The target was thioredoxin from an Oscillospiraceae bacterium, possibly one domain of it: MTELTQKNYHAEVENSGIPVLIEFSANPTLPAELTEKYQDQCKFCRVDVSKQALFAKKFELVHLPTSILLHDGKIVQRISGKRSDAQWKKILNLD
The starting binder was an antibody Fv, with the heavy and light chains each numbered sequentially from their first residue: VH: QVQLVQSGAEVKKPGASVKVSCKASGYTFTDAFMHWVRQAPGQRLEWMGWIFPRSGLTRYSQKFQDRVTITRDTSTTTAYMELSSLRSEDTAVYYCALSYFSPDNELKSIWGQGTMVTVSS VL: DIVMTQSPDSLAVSLGERATINCKSSQSLQQLNTDENYLAWYQQKPGQPPNLLIYWGSTRASGVPDRFSGSGSGTDFTLTISSLQAEDVAVYYCHQTYTTPLTFGGGTKVEIK

In silico complex, binder last:
């Protein structure tokens, strides 16, 4: 799972040829099995809000954790709270 | 048990500033957004902004951006909202609020008791 | 900003009868590929802060009686009180939790008829 900073945001998110899911959290909540299994269908990224808090402002976050789904650098969905593997598969339309 | 306790009511003249405090207990103060919301008499709730206490980063409503300052003191687990250049239409009850997901993934919504701020000449 | 519009402004209902409150958002609050909507309902009694009833459109908050239910999707939402009790006299607000700025409906005052 890729750690996002201002240095790599353009390359990882805007230049992605697949959907990008960014988790904004103080502590990681995305299941490791999910992120490893489906990495060819969705790029899984994380922002550590304690280190990169300006992204929380940029994306107009309401709660933590929140995940942002992007296609071609554009926000298509916001997902608040934790989710199971099955819920993420449904949200992300995987399998 | 999470609690938010706010400072007492204030009476101010137009042009003054007010600073409302909100002391948090019973949770890790640094790990959730703390929101400030006001309610004028008989009116809807109106969001003013949030603070992320770990970093001190704030997000303000555009309406209040020029006049509101939200701060915190992590050593006392207290947040502060300061509204400057007060007008009569700033008469309202001011709330601090926490909204966070519990370990069981349930949304918790905890509000302070409210602080009445009256602006009159 | 997402505009939240409630109707009616006030509602008088007999004890034990059904109360229905409507809320419309200026844009969809639905999370794609799910039944979840970023819409909450609050109850506020005089002199008290708001109290959370429903979140994600239809999820009842802990400790909220079964007579409260949320339904709807996208831009149209409903709070239903299936059998009004005396303690349910309050103002009810819908509220979007999708993005900042957070916005609230104008409120619906519920009274005993």
């Amino acid at each position: 799972m890729t750690e996002l900073t201002q240095k790599n945001y353009h390359a990882e998110v805007e230049n992605s040829g697949i959907p990008v899911l960014i988790e904004f959290s103080a502590n990681p909540t995305l299941p490791a099995e999910l992120t490893e299994k489906y990495q060819d269908q969705c790029k899984f990224c994380r922002v550590d809000v304690s280190k990169q808090a300006l992204f929380a402002k940029k994306f107009e976050l309401v709660h933590l954790p929140t995940s942002i789904l992007l296609h071609d650098g554009k926000i298509v969905q916001r997902i608040s709270g934790k989710r199971s593997d099955a819920q993420w598969k449904k949200i992300l339309n995987l399998d | 048990q999470v609690q938010l306790v706010q400072s007492g009511a204030e009476v101010k003249k137009p042009g003054a500033s007010v600073k409302v405090s909100c002391k948090a207990s019973g949770y890790t103060f640094t790990d959730a957004f703390m929101h400030w919301v006001r309610q004028a008499p008989g009116q809807r709730l109106e969001w003013m902004g949030w603070i992320f206490p770990r970093s001190g980063l704030t997000r303000y409503s555009q309406k209040f951006q020029d006049r509101v300052t939200i701060t915190r003191d992590t050593s006392t687990t207290t947040a502060y909202m300061e509204l400057s250049s007060l007008r009569s239409e700033d008469t309202a009850v001011y709330y601090c609020a926490l909204s966070y997901f519990s370990p069981d993934n349930e949304l918790k919504s905890i509000w302070g008791q409210g602080t009445m701020v009256t602006v009159s000449s | 900003d997402i505009v939240m519009t409630q109707s009616p402004d006030s509602l008088a209902v007999s004890l034990g009868e059904r109360a229905t409150i409507n809320c419309k958002s200026s844009q969809s609050l639905q999370q794609l590929n799910t039944d979840e909507n970023y819409l909450a309902w609050y109850q506020q009694k005089p002199g008290q802060p708001p109290n959370l009833l429903i979140y994600w459109g239809s999820t009842r908050a802990s400790g909220v009686p079964d007579r409260f239910s949320g339904s709807g999707s996208g831009t149209d939402f409903t709070l239903t009180i299936s059998s009004l009790q005396a303690e349910d006299v309050a103002v009810y607000y819908c509220h979007q939790t999708y993005t900042t700025p957070l916005t609230f409906g104008g409120g619906t005052k519920v009274e005993i008829k």

Every structure and every outcome I describe was computed by a prediction model, not measured, and real binding may differ.

## Variant 1: light L32->H/light N33->Q

Both mutations sat in the first light-chain CDR. In the parent, light L32 packed against the target's Q77, while the side chain of light N33 hydrogen-bonded to the backbone of I91 and packed on it. Bottom line on light L32->H/light N33->Q: predicted binding was about unchanged, so the parent stayed. Light H32 still packed on Q77. Light Q33 kept touching I91, added K90, and now hydrogen-bonded to K90 through its own backbone. Glutamine is simply a longer version of asparagine, which probably explains why the contacts shifted rather than vanished.

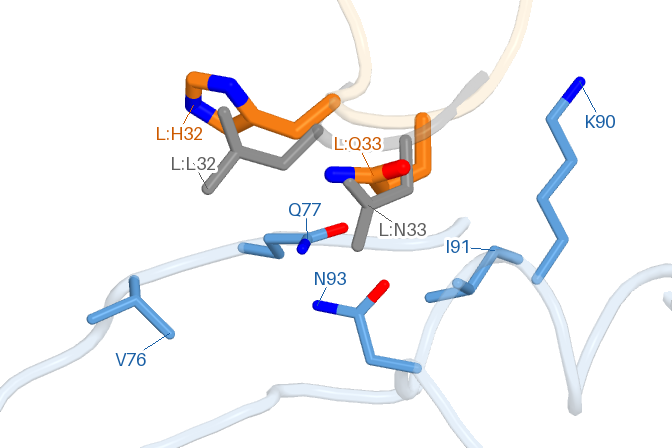
Close-up of light N33->Q and light L32->H, with the old side chains in gray, the new ones in orange, and the target's V76, Q77, K90, I91 and N93 in blue. The close-ups each come from a single predicted structure, whose polar contacts are dashed; some don't hold up in repeat predictions, and the text doesn't count them.

## Variant 2: heavy F101->V/light T100->Y

Heavy F101, in the third heavy-chain CDR, lay against the target's H63, S80 and G81. Light T100, in the third light-chain CDR, packed on E60 and shared a backbone-to-backbone hydrogen bond with it. Of the two, the parent and the F101->V/T100->Y variant, the better predicted binder was neither, to within a small margin, and the parent was kept. Heavy V101 held only G81 by packing, plus a backbone-to-backbone bond with L64. Light Y100 reached E60, L61 and V62, and its side chain bonded to the backbone of L61. The larger tyrosine may have offset what the smaller valine gave up, but the pair can't be separated.

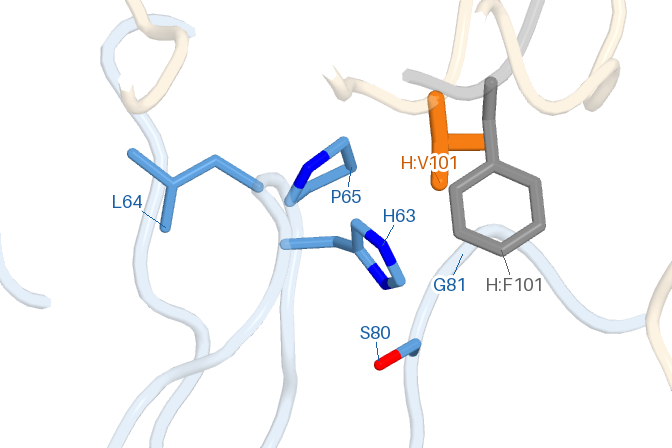
Close-up of heavy F101->V, showing the target's H63, L64, P65, S80 and G81.

## Variant 3: heavy F33->I

This mutation stood alone. Heavy F33, in the first heavy-chain CDR, packed on four target residues in a row: L61, V62, H63 and L64. The binder bearing F33->I was predicted to stick to the target worse than the parent did, and it was dropped. Heavy I33 touched only H63 and L64, and the neighboring heavy H35 lost its hydrogen bond to the backbone of V62. Isoleucine is smaller than phenylalanine and has no aromatic ring, so it likely covered less of this stretch.

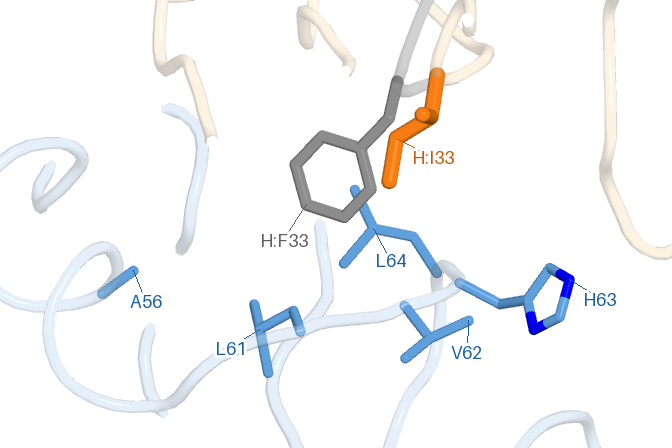
Close-up of heavy F33->I, showing the target's A56, L61, V62, H63 and L64.

## Variant 4: heavy F33->L/light Q31->D

Here was the same heavy F33, with its four packing partners, now changed to leucine. Alongside it, light Q31, in the first light-chain CDR, had packed on the target's Q77 and I79. The affinity expected of F33->L/Q31->D trailed that of the parent by a wide margin, and the parent stayed. The model could not settle on a reliable way for this binder to dock, so there were no new contacts to read. Losing the ring at heavy 33 may have hurt again, and a charged aspartate suits a hydrophobic neighbor like I79 poorly. How much each contributed is unknown.

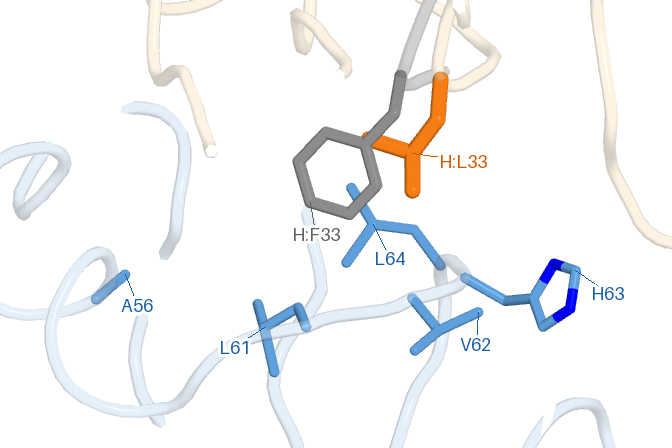
Close-up of heavy F33->L, showing the target's A56, L61, V62, H63 and L64.

## Variant 5: heavy F52->I/light T100->V

Heavy F52, in the second heavy-chain CDR, packed on the target's V49 and L64. Light T100 had its packing and backbone bond with E60. In terms of predicted binding, F52->I/T100->V was a step backward from the parent, which was retained. Heavy I52 was left with a marginal contact to A56, and light V100 with a marginal one to E60. Heavy D31 picked up contacts with A26 and L64, evidently not enough to compensate. The smaller isoleucine probably filled the space by V49 and L64 less well, though valine at light 100 may share the blame.

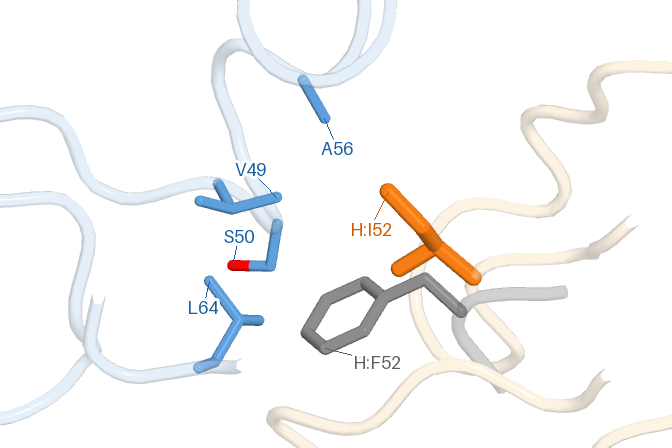
Close-up of heavy F52->I, showing the target's V49, S50, A56 and L64.

## Variant 6: light N33->D/light L102->I

Light N33 bonded to the backbone of the target's I91 and packed on it; light L102, in the third light-chain CDR, packed on V62. It seems that N33->D/L102->I, when placed in the parent, was inconsequential for predicted binding, so nothing was carried forward. Light I102 still packed on V62, as one might expect from a hydrophobic residue of the same size. Light D33 kept only slight contact with Q77, K90 and I91. Its negative charge near the positive K90 may have softened the loss.

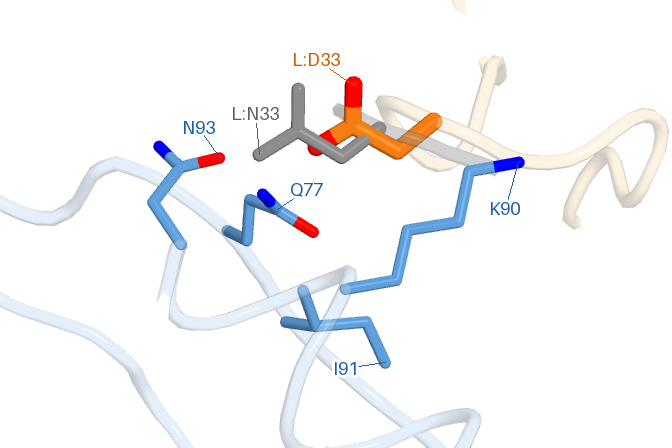
Close-up of light N33->D, showing the target's Q77, K90, I91 and N93.

## Variant 7: heavy S99->N/light Y38->R

Heavy S99, in the third heavy-chain CDR, hydrogen-bonded to the target's H63. Light Y38, in the first light-chain CDR, packed on R78, and its side chain bonded to the backbone of R78 and S80. Bottom line on S99->N/Y38->R: much poorer predicted binding, and the parent stayed. No dependable docked arrangement emerged. An arginine at light 38 would have put positive charge near the target's own R78 and R83, a plausible source of repulsion, although the asparagine was never tested separately.

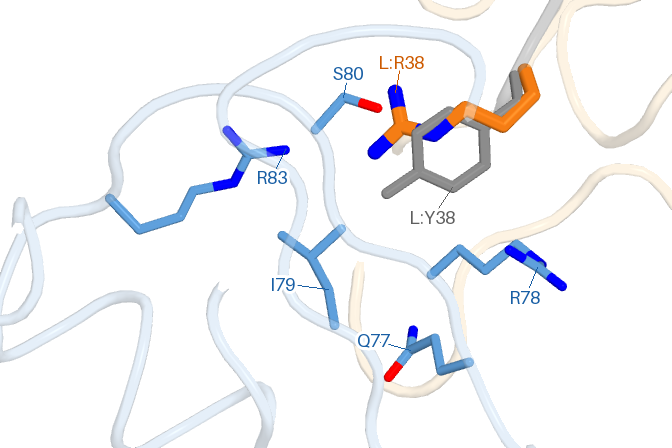
Close-up of light Y38->R, showing the target's Q77, R78, I79, S80 and R83.

## Variant 8: heavy R59->N

Another mutation on its own. Heavy R59, in the second heavy-chain CDR, packed on the target's K57 and formed a salt bridge with E60. Of the two, the parent and the R59->N variant, the better predicted binder was the variant, and it became the new parent. Heavy N59 still packed on K57 but gave up the salt bridge. Heavy F33 and heavy W50 gained packing on A56 and K57 respectively. Removing a positive charge from beside the positive K57 may have been worth more than the bridge to E60.

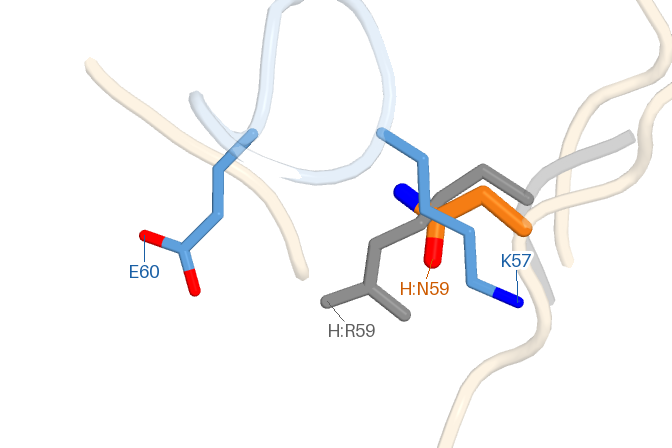
Close-up of heavy R59->N, showing the target's K57 and E60.

## Variant 9: heavy F52->N/heavy N59->Y

Heavy F52 still packed on the target's V49 and L64, and the newly installed heavy N59 on K57. The binder bearing F52->N/N59->Y was predicted to stick to the target far worse than the parent, which was kept. Again the model gave no trustworthy placement. A polar asparagine is a poor match for V49 and L64, which is the likeliest reason, but the bulkier tyrosine may also have contributed.

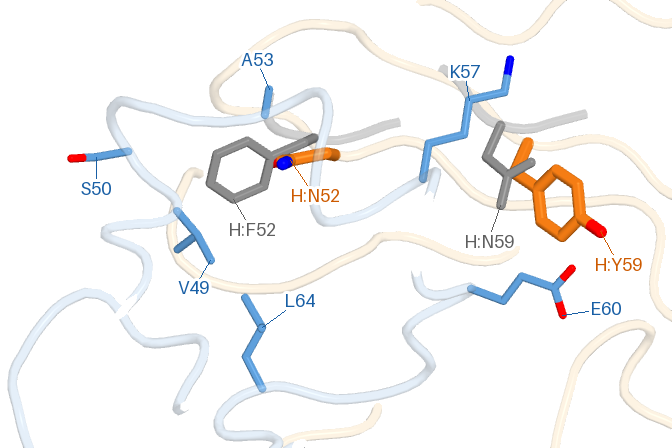
Close-up of heavy F52->N and heavy N59->Y, showing the target's V49, S50, A53, K57, E60 and L64.

## Variant 10: heavy D31->A/heavy S99->I

Heavy D31, in the first heavy-chain CDR, made only a glancing contact with the target's L64, while heavy S99 held its hydrogen bond to H63. The affinity predicted for D31->A/S99->I about equaled that of the parent, and the parent stayed. Heavy A31 grazed L64 just as before. Heavy I99 lost the hydrogen bond but packed on H63, and that larger hydrophobic surface may have made up the difference.

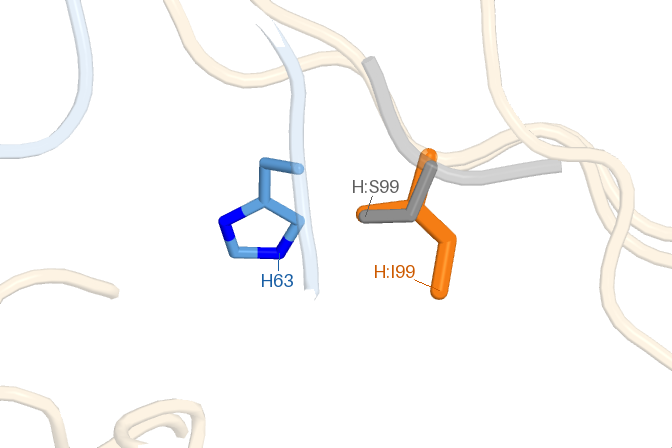
Close-up of heavy S99->I, showing the target's H63.

## Variant 11: heavy Y100->L

Heavy Y100, in the third heavy-chain CDR, brushed the target's H63 and L64 and did little more. In terms of predicted binding, Y100->L was neither a clear gain nor a loss relative to the parent, which remained in place. Heavy L100 had no steady contact with the target. Elsewhere, heavy P103 lost a backbone bond to K82 and heavy L107 its packing on H63, while heavy D31 gained contacts with A26 and N27. With so little contact to begin with, the tyrosine probably had little to lose.

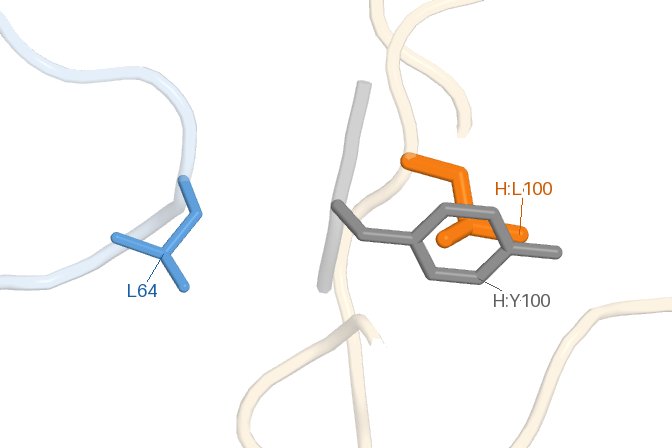
Close-up of heavy Y100->L, showing the target's L64.

## Variant 12: heavy L57->V/light N37->S

Heavy L57, in the second heavy-chain CDR, packed on the target's A53 and L54. Light N37, in the first light-chain CDR, had no steady contact with the target. It seems that L57->V/N37->S, when placed in the parent, was favorable to predicted binding, and both mutations were carried forward. Heavy V57 packed on the same two residues, and light S37 still touched nothing. The one gain was a hydrogen bond from light W56 to S80. These contacts don't really explain the improvement, nor say which mutation brought it.

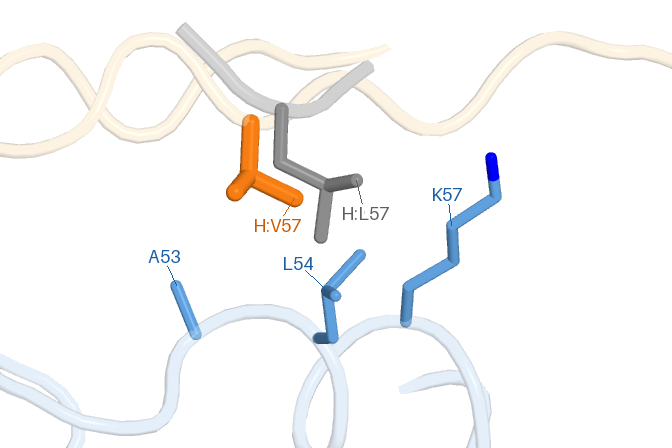
Close-up of heavy L57->V, showing the target's A53, L54 and K57.

## Variant 13: light Y38->L/light W56->H

Light Y38 packed on the target's R78 and bonded to the backbone of R78, I79 and S80. Light W56, in the second light-chain CDR, bonded to S80 and packed on R83. Bottom line on Y38->L/W56->H: improved predicted binding, and this variant became the parent. Light L38 was left with only faint contact, yet light H56 kept the bond to S80 and packed on it, and light Q31 now bonded to the backbone of S80. Two smaller side chains may have made room for that closer polar contact, though the pair was tested only together.

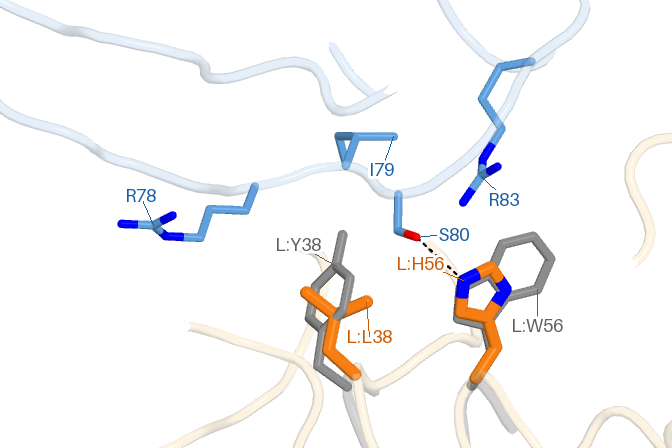
Close-up of light Y38->L and light W56->H, showing the target's R78, I79, S80 and R83.

## Variant 14: heavy F101->L/heavy L107->G

Heavy F101 by now packed on the target's H63, P65, S80 and G81, and heavy L107, in the same CDR, on H63. Of the two, the parent and the F101->L/L107->G variant, the better predicted binder was the parent, and it stayed. Heavy L101 kept H63 and S80 only, and heavy G107 touched nothing steadily. Heavy N105 also lost its contacts with K82. Glycine has no side chain to pack with and leucine no ring, so the pair probably left this patch less covered.

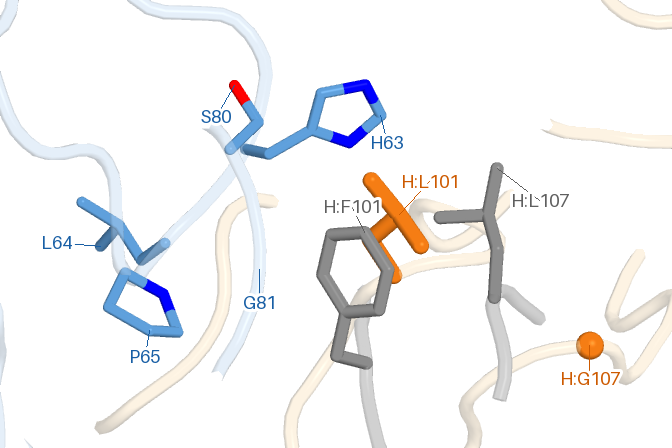
Close-up of heavy F101->L and heavy L107->G, showing the target's H63, L64, P65, S80 and G81.

## Variant 15: heavy F33->I/heavy S99->Q

Heavy F33 now packed on the target's A56 as well as L61, V62, H63 and L64, and heavy S99 still bonded to H63. The binder bearing F33->I/S99->Q was predicted to stick to the target worse than the parent, and it was not adopted. Heavy I33 lost A56 and V62; heavy Q99 packed on H63 without the hydrogen bond. The smaller isoleucine is a likely cause, since the same change had weakened predicted binding on its own, but glutamine's part is unresolved.

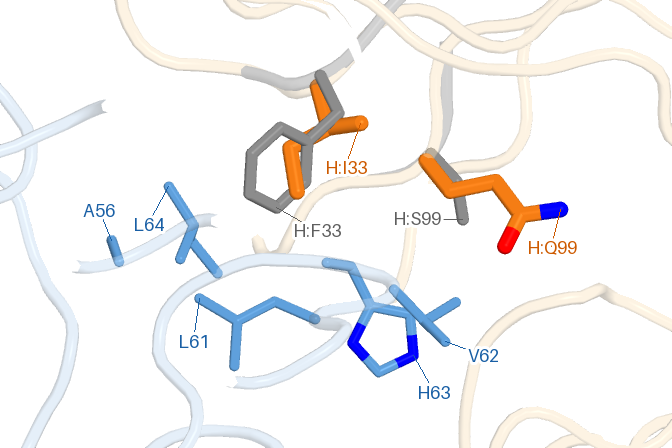
Close-up of heavy F33->I and heavy S99->Q, showing the target's A56, L61, V62, H63 and L64.

## Where the design ended up

The overall best was the variant with light Y38->L/light W56->H, built on heavy R59->N and heavy L57->V/light N37->S. It was predicted to bind far better than the starting antibody, with a confidently modelled interface: VH: QVQLVQSGAEVKKPGASVKVSCKASGYTFTDAFMHWVRQAPGQRLEWMGWIFPRSGVTNYSQKFQDRVTITRDTSTTTAYMELSSLRSEDTAVYYCALSYFSPDNELKSIWGQGTMVTVSS VL: DIVMTQSPDSLAVSLGERATINCKSSQSLQQLNTDESLLAWYQQKPGQPPNLLIYHGSTRASGVPDRFSGSGSGTDFTLTISSLQAEDVAVYYCHQTYTTPLTFGGGTKVEIK

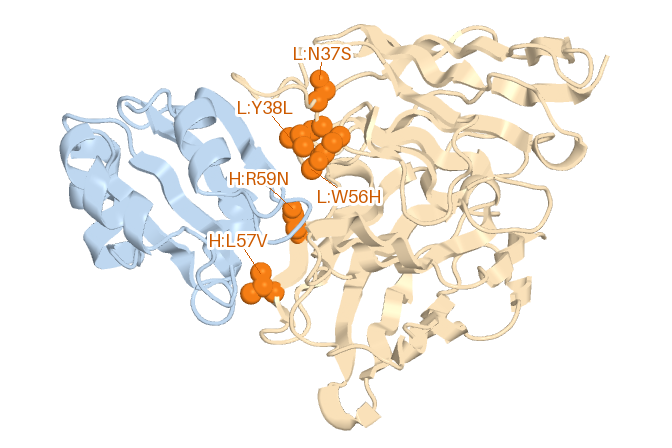
The whole final complex, with the target in pale blue, the binder in pale orange, and the side chains that differ from the start as orange spheres.

## What this target wants from a binder

The predictions favored an aromatic anchor at heavy 33, against A56 and the stretch from L61 to L64. Isoleucine alone weakened it, and both pairs that replaced this phenylalanine also lost ground. Heavy 52, facing V49 and L64, seemed to want phenylalanine too, though its replacements were only tested in pairs. Heavy 101 and 107 favored hydrophobic cover over H63, with less certainty: valine at 101 was tolerated alongside light T100->Y.

Next to K57, heavy 59 did better with neutral asparagine than with arginine. At heavy 57, valine served at least as well as leucine in its pair. Heavy 99 accepted serine or, alongside D31->A, isoleucine.

On the light chain, the predictions favored modest side chains around S80, with leucine at 38 and histidine at 56, and warned against arginine at 38, close to R78 and R83. Light 33 tolerated glutamine and aspartate in their pairs. Heavy H35 and W50 and light E36, which paired with R83, were never changed; their contacts suggest keeping them, but that remains untested.